A lone proline sits in a loop of the target, a Knr4/Smi1-like domain-containing protein from Bacillota, with aromatic side chains of a nanobody gathered against it. That loop, a neighboring strand and a helix make up most of the binding site. Every structure and outcome here is a computational prediction, and none comes from an assay.

Target: MVIDMNNISWKRVKPLQNSIEEFEKEQGLTIPNVLKELIQLHNGGRPSPNIFSTLSGKEVEMKALLSYNKQDIENIYKVIGYFKEQFNGKLLPFATEPSGDYFCLNLNNLSIVYWEHETNEISEVAKYGDSAYASFGLRNDES

Starting nanobody: EVQLVESGGGLVQAGGSLRLSCVASGITDSDYVMAWYRQPPGNERDWVATISNRRTSYADSVKGRFTVSRDNAKNTLYLQMNSLEPEDTATYYCWDNKRLIWGQGTLVTVSS

Computed backbone of the complex, before any changes:
Amino acid sequence: MVIDMNNISWKRVKPLQNSIEEFEKEQGLTIPNVLKELIQLHNGGRPSPNIFSTLSGKEVEMKALLSYNKQDIENIYKVIGYFKEQFNGKLLPFATEPSGDYFCLNLNNLSIVYWEHETNEISEVAKYGDSAYASFGLRNDES
Amino acid sequence: EVQLVESGGGLVQAGGSLRLSCVASGITDSDYVMAWYRQPPGNERDWVATISNRRTSYADSVKGRFTVSRDNAKNTLYLQMNSLEPEDTATYYCWDNKRLIWGQGTLVTVSS
């Protein structure tokens, strides 16, 4: 059965110009399936609604999914090196915030976290399996 | 030598319907992600809809009016377009996410 994602509107979705497999090989990373489908469906897209809450109740704004196209302004290739070094490869950024923060996927447990660039603080947004997880267009039923 | 060939475009009055087809040669993988994009005259190519093995997704401007579907036995992607509006006038392109290739496009003109 094909899951309908009608509750989220996406704008400015960009066709992939580089494969996800190319990114994985180049970076020595594996993109989790929960995120890979979102990239394939909505690469670089801007969601609506775009305001989310951390588990502690802080409101955070998602601007756009990071694009897997090297030519796009907000692309994963520009940022992945920092995250690999800073977080020992355990956090995978997947979406931008207007002021320079990022939404990330924790690669150990697949939770969604929010990284604040000015403070270096990490806030949990949604645990894998929670109902709120699907609000990001990620699959809750992947195993 | 994989190719995508769109068909089904044409002139239609507002409120009408069309079904576009995109035939893909040489594709045998079960892991398909395919999409429709459209380019209105004088404008950039805009996303319309995407289908994977598990999900469909639509641009807000076409939700409820357009349906993307796939016939794997025929290697064919479809776009059923209902309640067409003049703003839907564009060249419609099929796109294969895995092979990163475009079709040549099929023109849809919606008259008032």

Numbering runs sequentially along each chain, without an antibody scheme. The proline is target P15, and it meets binder Y37, W95 and W102. Binder W47 covers target W10, V13 and H42, while CDR2 lies along the helix carrying target E37 and L41. Each mutant is built on the best design so far, called the reference.

In CDR2, binder R55 forms a salt bridge with target E37 and also touches I3, M5, L41 and R139. How does R55I compare with the starting reference?

Prediction: It outperforms the reference and is kept. The isoleucine touches only target L41. A compact hydrophobic contact may be worth more here than a salt bridge that brings a positive charge near target R139.

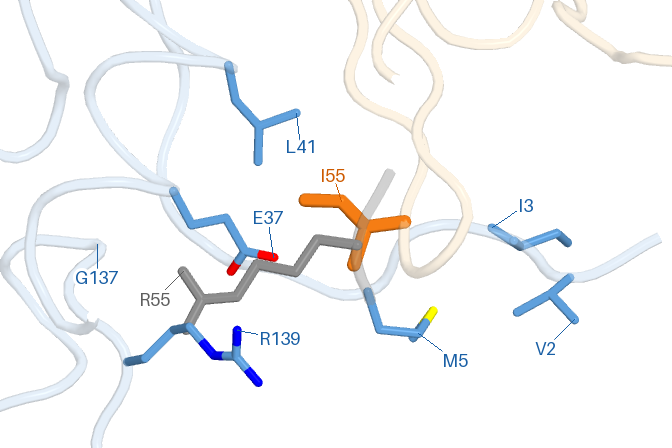
R55I, with the old side chain in gray, the new one in orange, and target residues including E37, L41 and R139 in blue. The close-ups each come from a single predicted structure, whose polar contacts are dashed; some don't hold up in repeat predictions, and the text doesn't count them.

Binder N97, in CDR3, grazes target L16 and Q40. Is the N97W mutant a tighter or a looser binder?

Prediction: Much looser. No reliable binding arrangement emerges, perhaps because the indole is too bulky for this spot.

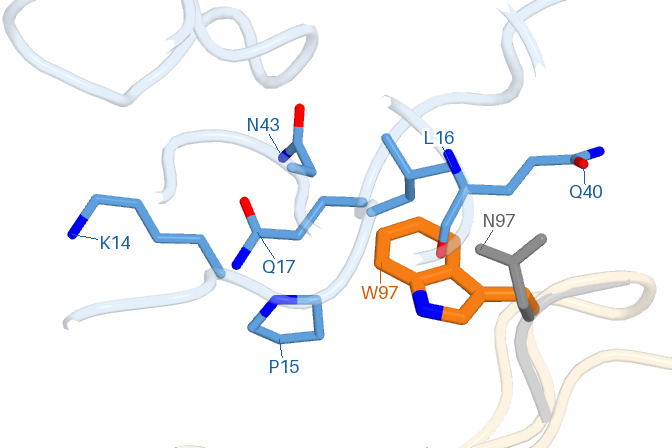
N97W overlaid on the earlier pose, near target P15, L16 and Q40.

Binder S52, in CDR2, makes only slight contact with target L41. Is there any binding penalty from S52R?

Prediction: Yes, a large one. The nanobody no longer docks convincingly. A long, positive side chain could crowd the helix or repel target R139.

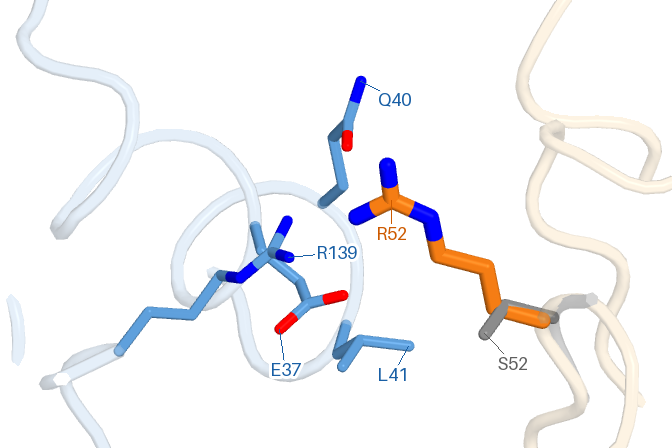
S52R overlaid on the earlier pose, with target E37, Q40, L41 and R139.

Back at binder N97, lightly touching target L16 and Q40, does N97T lose affinity?

Prediction: No, affinity is about preserved. Threonine rests against both residues, but the closer contact brings no clear benefit, so the reference keeps asparagine.

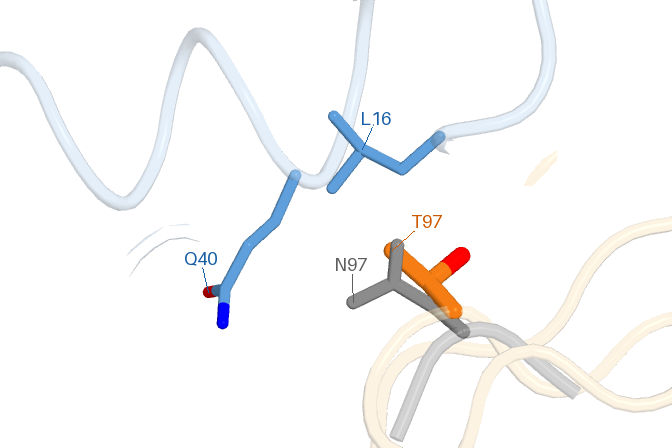
N97T beside target L16 and Q40.

Consider W95E, which replaces a CDR3 tryptophan lying against target P15 and L16. Does it raise, lower or preserve binding?

Prediction: It lowers binding sharply, leaving no dependable pose. Glutamate probably pays heavily for giving up water against two nonpolar side chains.

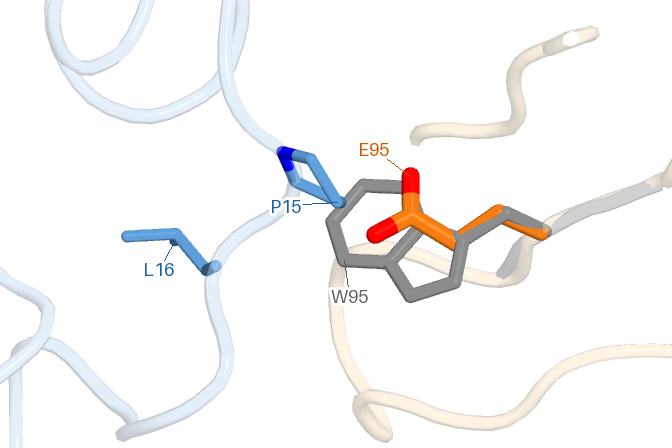
W95E overlaid on the earlier pose, next to target P15 and L16.

Binder S52 brushes target L41, binder S57 hydrogen-bonds to target H42, and binder L100, in CDR3, lies on target L16, N18 and S19. Does binding go down with S52T/S57D/L100F?

Prediction: Yes, a long way, and the docking becomes uncertain. Disturbing the bond to H42 is one possible cause, but the three replacements cannot be separated.

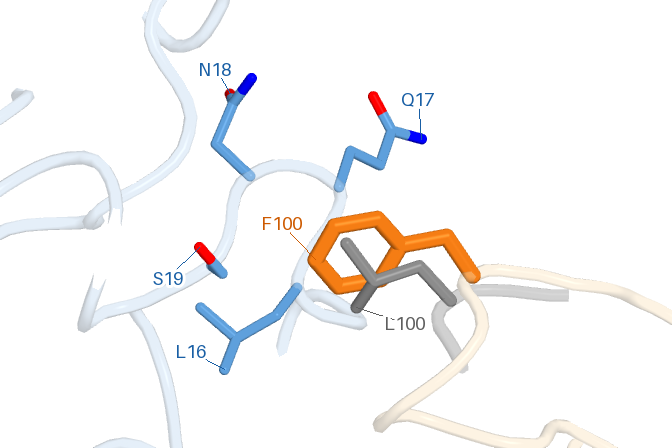
L100F with target L16, Q17, N18 and S19.

How does L100V alone, shortening the leucine on target L16, N18 and S19, compare with the reference?

Prediction: It falls short. Valine touches target Q17, N18 and S19 but loses L16, which suggests that leucine's extra reach is useful. The reference still carries only R55I.

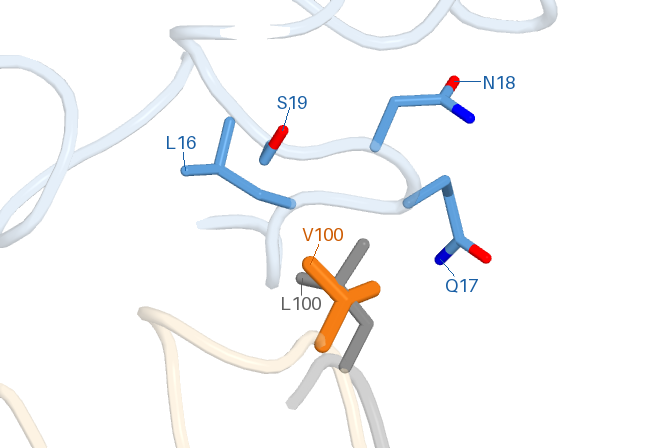
L100V against target L16, Q17, N18 and S19.

Binder T56, in CDR2, scarcely reaches target D4. Does T56S bind more tightly or more loosely?

Prediction: More tightly, and it joins the reference. Serine has no lasting target contact, although binder N97 now settles against target L16. The local contacts do not explain the gain, which may be indirect.

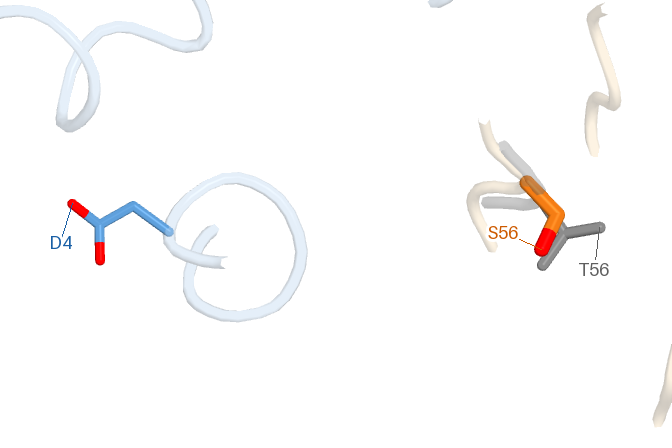
T56S near target D4.

In this reference, binder N97 touches target L16 and hydrogen-bonds to the backbones of L16 and Q40. Any penalty from N97Q?

Prediction: Yes, a penalty. Glutamine contacts both residues but makes neither hydrogen bond, and binder L100 trades target N18 and S19 for Q17. In this setting, the extra methylene seems to put the amide out of register.

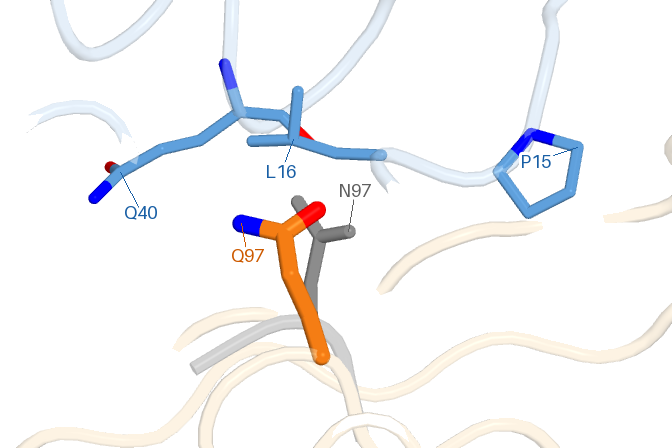
N97Q among target P15, L16 and Q40.

Binder W95 now rests on target P15 alone. Does W95L lose affinity?

Prediction: No, it gains affinity and is carried forward. Leucine keeps the proline contact, binder T50 gains a hydrogen bond to the backbone of target L41, and binder L100 reaches target Q17. A smaller side chain that is still nonpolar may let the surfaces fit more closely.

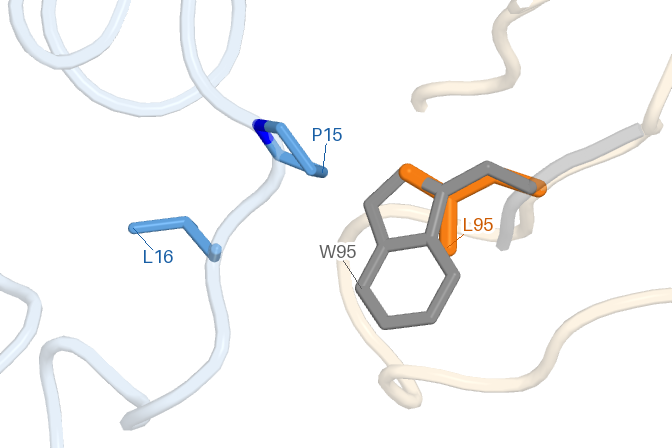
W95L beside target P15 and L16.

Consider N97M, which removes the amide bonded to the backbones of target L16 and Q40. Does it raise, lower or preserve binding?

Prediction: It lowers binding greatly. The nanobody adopts a different pose, with methionine against target Y82 and a backbone hydrogen bond to target Y102. Losing the amide may loosen the hold on the original site.

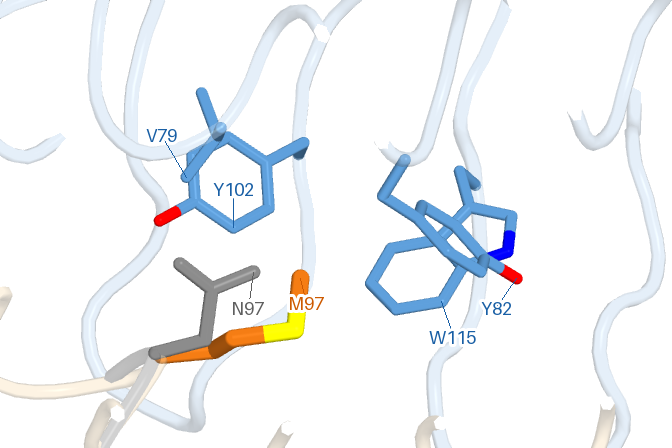
N97M with the old binder overlaid on the new pose, near target V79, Y82, Y102 and W115.

Binder R54, in CDR2, pairs with target E37 but also lies against the like-charged R139. Binder S56 grazes target N6, and binder L100 spans target L16 through S19. Does binding drop after R54S/S56R/L100V?

Prediction: No, it stays about level, and the reference is unchanged. Binder S54 hydrogen-bonds to target R139 and the I3 backbone. Binder R56 forms a salt bridge with target D4 and backbone bonds with I3 and M5, while valine keeps the loop contacts. Elsewhere, binder S52 gains a bond to target E37, and binder N97 loses its bond to L16. Gains and losses apparently cancel.

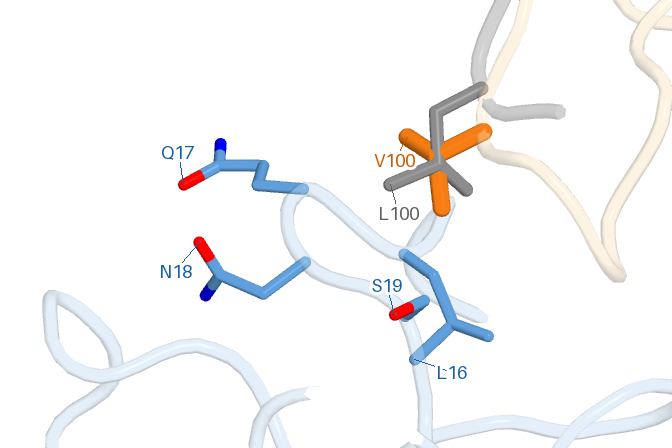
L100V alongside target L16, Q17, N18 and S19.

Binder R54 pairs with target E37, binder S57 bonds to target H42, and binder N97 bonds to the target backbone at L16 and Q40. How does R54G/S57A/N97T measure up?

Prediction: It falls far short of the reference, with no trustworthy pose. Changing several polar anchors together is probably too costly, though no single replacement can be blamed.

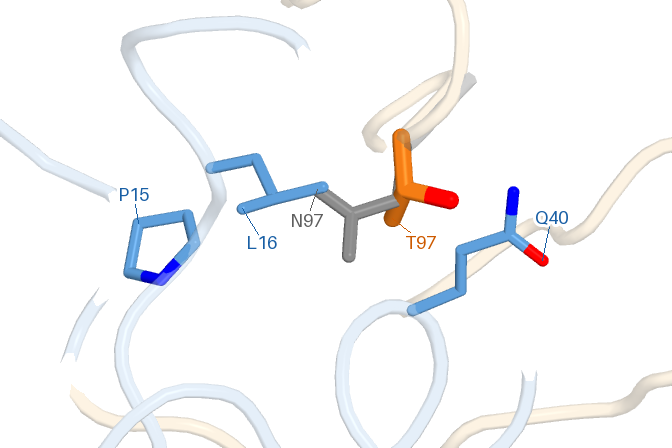
N97T overlaid on the earlier pose, with target P15, L16 and Q40.

N97L puts a side chain of similar shape in place of the asparagine bonded to target L16 and Q40. Tighter or looser?

Prediction: Far looser, and no clear docking is found. Leucine's side chain cannot hydrogen-bond, so shape alone appears insufficient here.

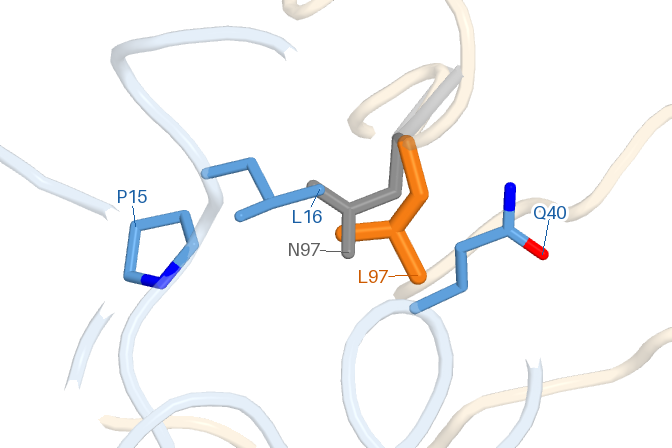
N97L overlaid on the earlier pose, near target P15, L16 and Q40.

Binder S57 and N97 hold their bonds to target H42, L16 and Q40, while binder K98, in CDR3, only skims Q40. Is there a penalty from S57G/N97D/K98P?

Prediction: Yes, a heavy one, and the pose changes. Binder D97 forms salt bridges with target R46 and K63 but sits near the like-charged E74. Binder P98 makes a backbone hydrogen bond to target R12, and binder G57 brushes target S99. These contacts seem a poor substitute for the original site.

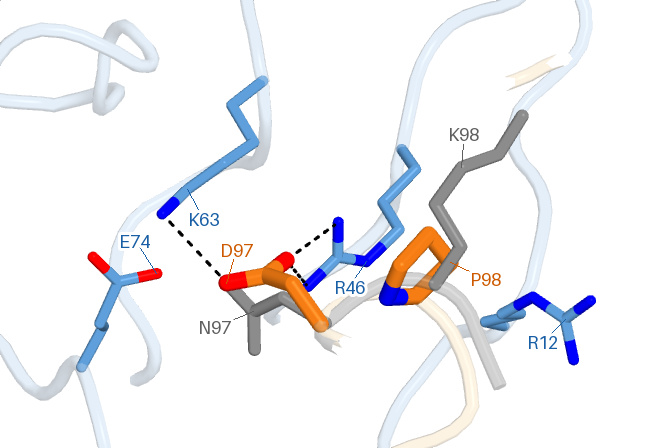
N97D/K98P with the old binder overlaid on the new pose, among target R12, R46, K63 and E74.

Binder I55 leans on target L41, binder N97 bonds to target L16 and Q40, and binder K98 just reaches Q40. Does I55L/N97I/K98S lose affinity?

Prediction: Yes, a great deal, and no credible pose remains. This fits the other hydrophobic replacements at 97, although the accompanying changes may contribute.

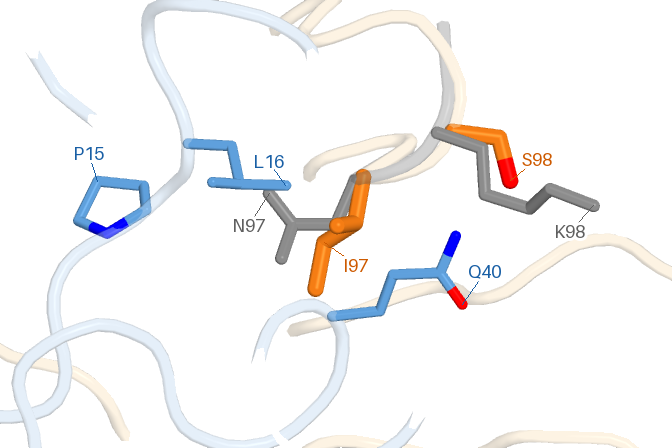
N97I/K98S overlaid on the earlier pose, beside target P15, L16 and Q40.

Consider S52T/R54H/N97Q. Binder S52 grazes target L41, binder R54 meets both target E37 and R139, and binder N97 bonds to the backbones of target L16 and Q40. Does this mutant raise, lower or preserve binding?

Prediction: It raises binding and becomes the reference. Binder T52 hydrogen-bonds to target E37 and presses against E37 and L41. Binder H54 bonds to both E37 and R139, plausibly easing the repulsion between arginines, though binder T50 loses its bond to L41. Glutamine at 97 keeps both backbone bonds this time, so its fit seems to depend on its surroundings. None of the three can be credited alone.

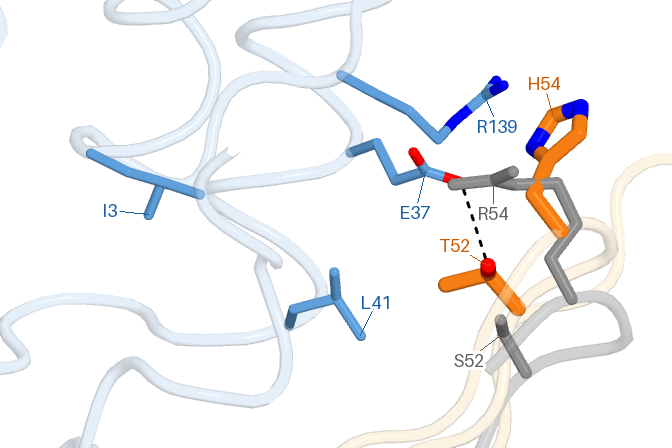
S52T/R54H with target I3, E37, L41 and R139.

The best design overall is therefore S52T/R54H/R55I/T56S/W95L/N97Q. It is predicted to bind far better than the start, with a confidently modelled interface.

Final nanobody: EVQLVESGGGLVQAGGSLRLSCVASGITDSDYVMAWYRQPPGNERDWVATITNHISSYADSVKGRFTVSRDNAKNTLYLQMNSLEPEDTATYYCLDQKRLIWGQGTLVTVSS

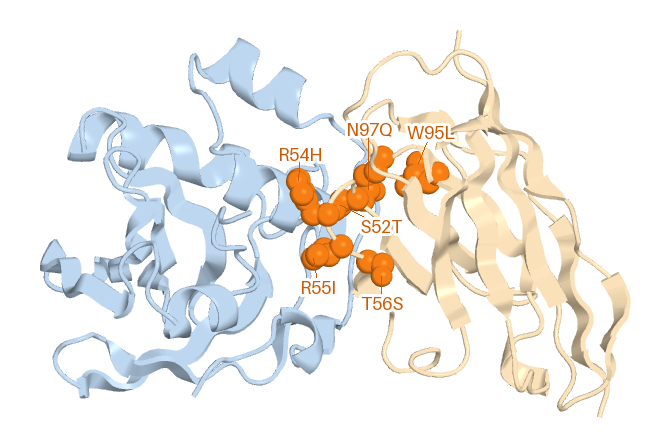
The final complex, with the target in pale blue, the binder in pale orange, and side chains that differ from the start as orange spheres.

What does this target want? The predictions favor nonpolar cover for target P15, supplied by binder Y37 and W102, with binder W47 over target W10, V13 and H42. Leucine is preferred to tryptophan at binder position 95 and, as a single change, to valine at 100. Along the helix, they favor isoleucine at 55 against target L41, and modestly sized hydrogen-bonding side chains at 52 and 54 facing target E37. Serine suits 56, and the best design keeps binder S57 bonded to target H42. Position 97 does best with a neutral polar side chain, such as an amide placed to reach the backbones of target L16 and Q40.

The predictions argue against glutamate at 95, arginine at 52, and bulky or hydrophobic side chains at 97. Replacing binder S57 also looks risky, though it is only ever changed alongside other residues.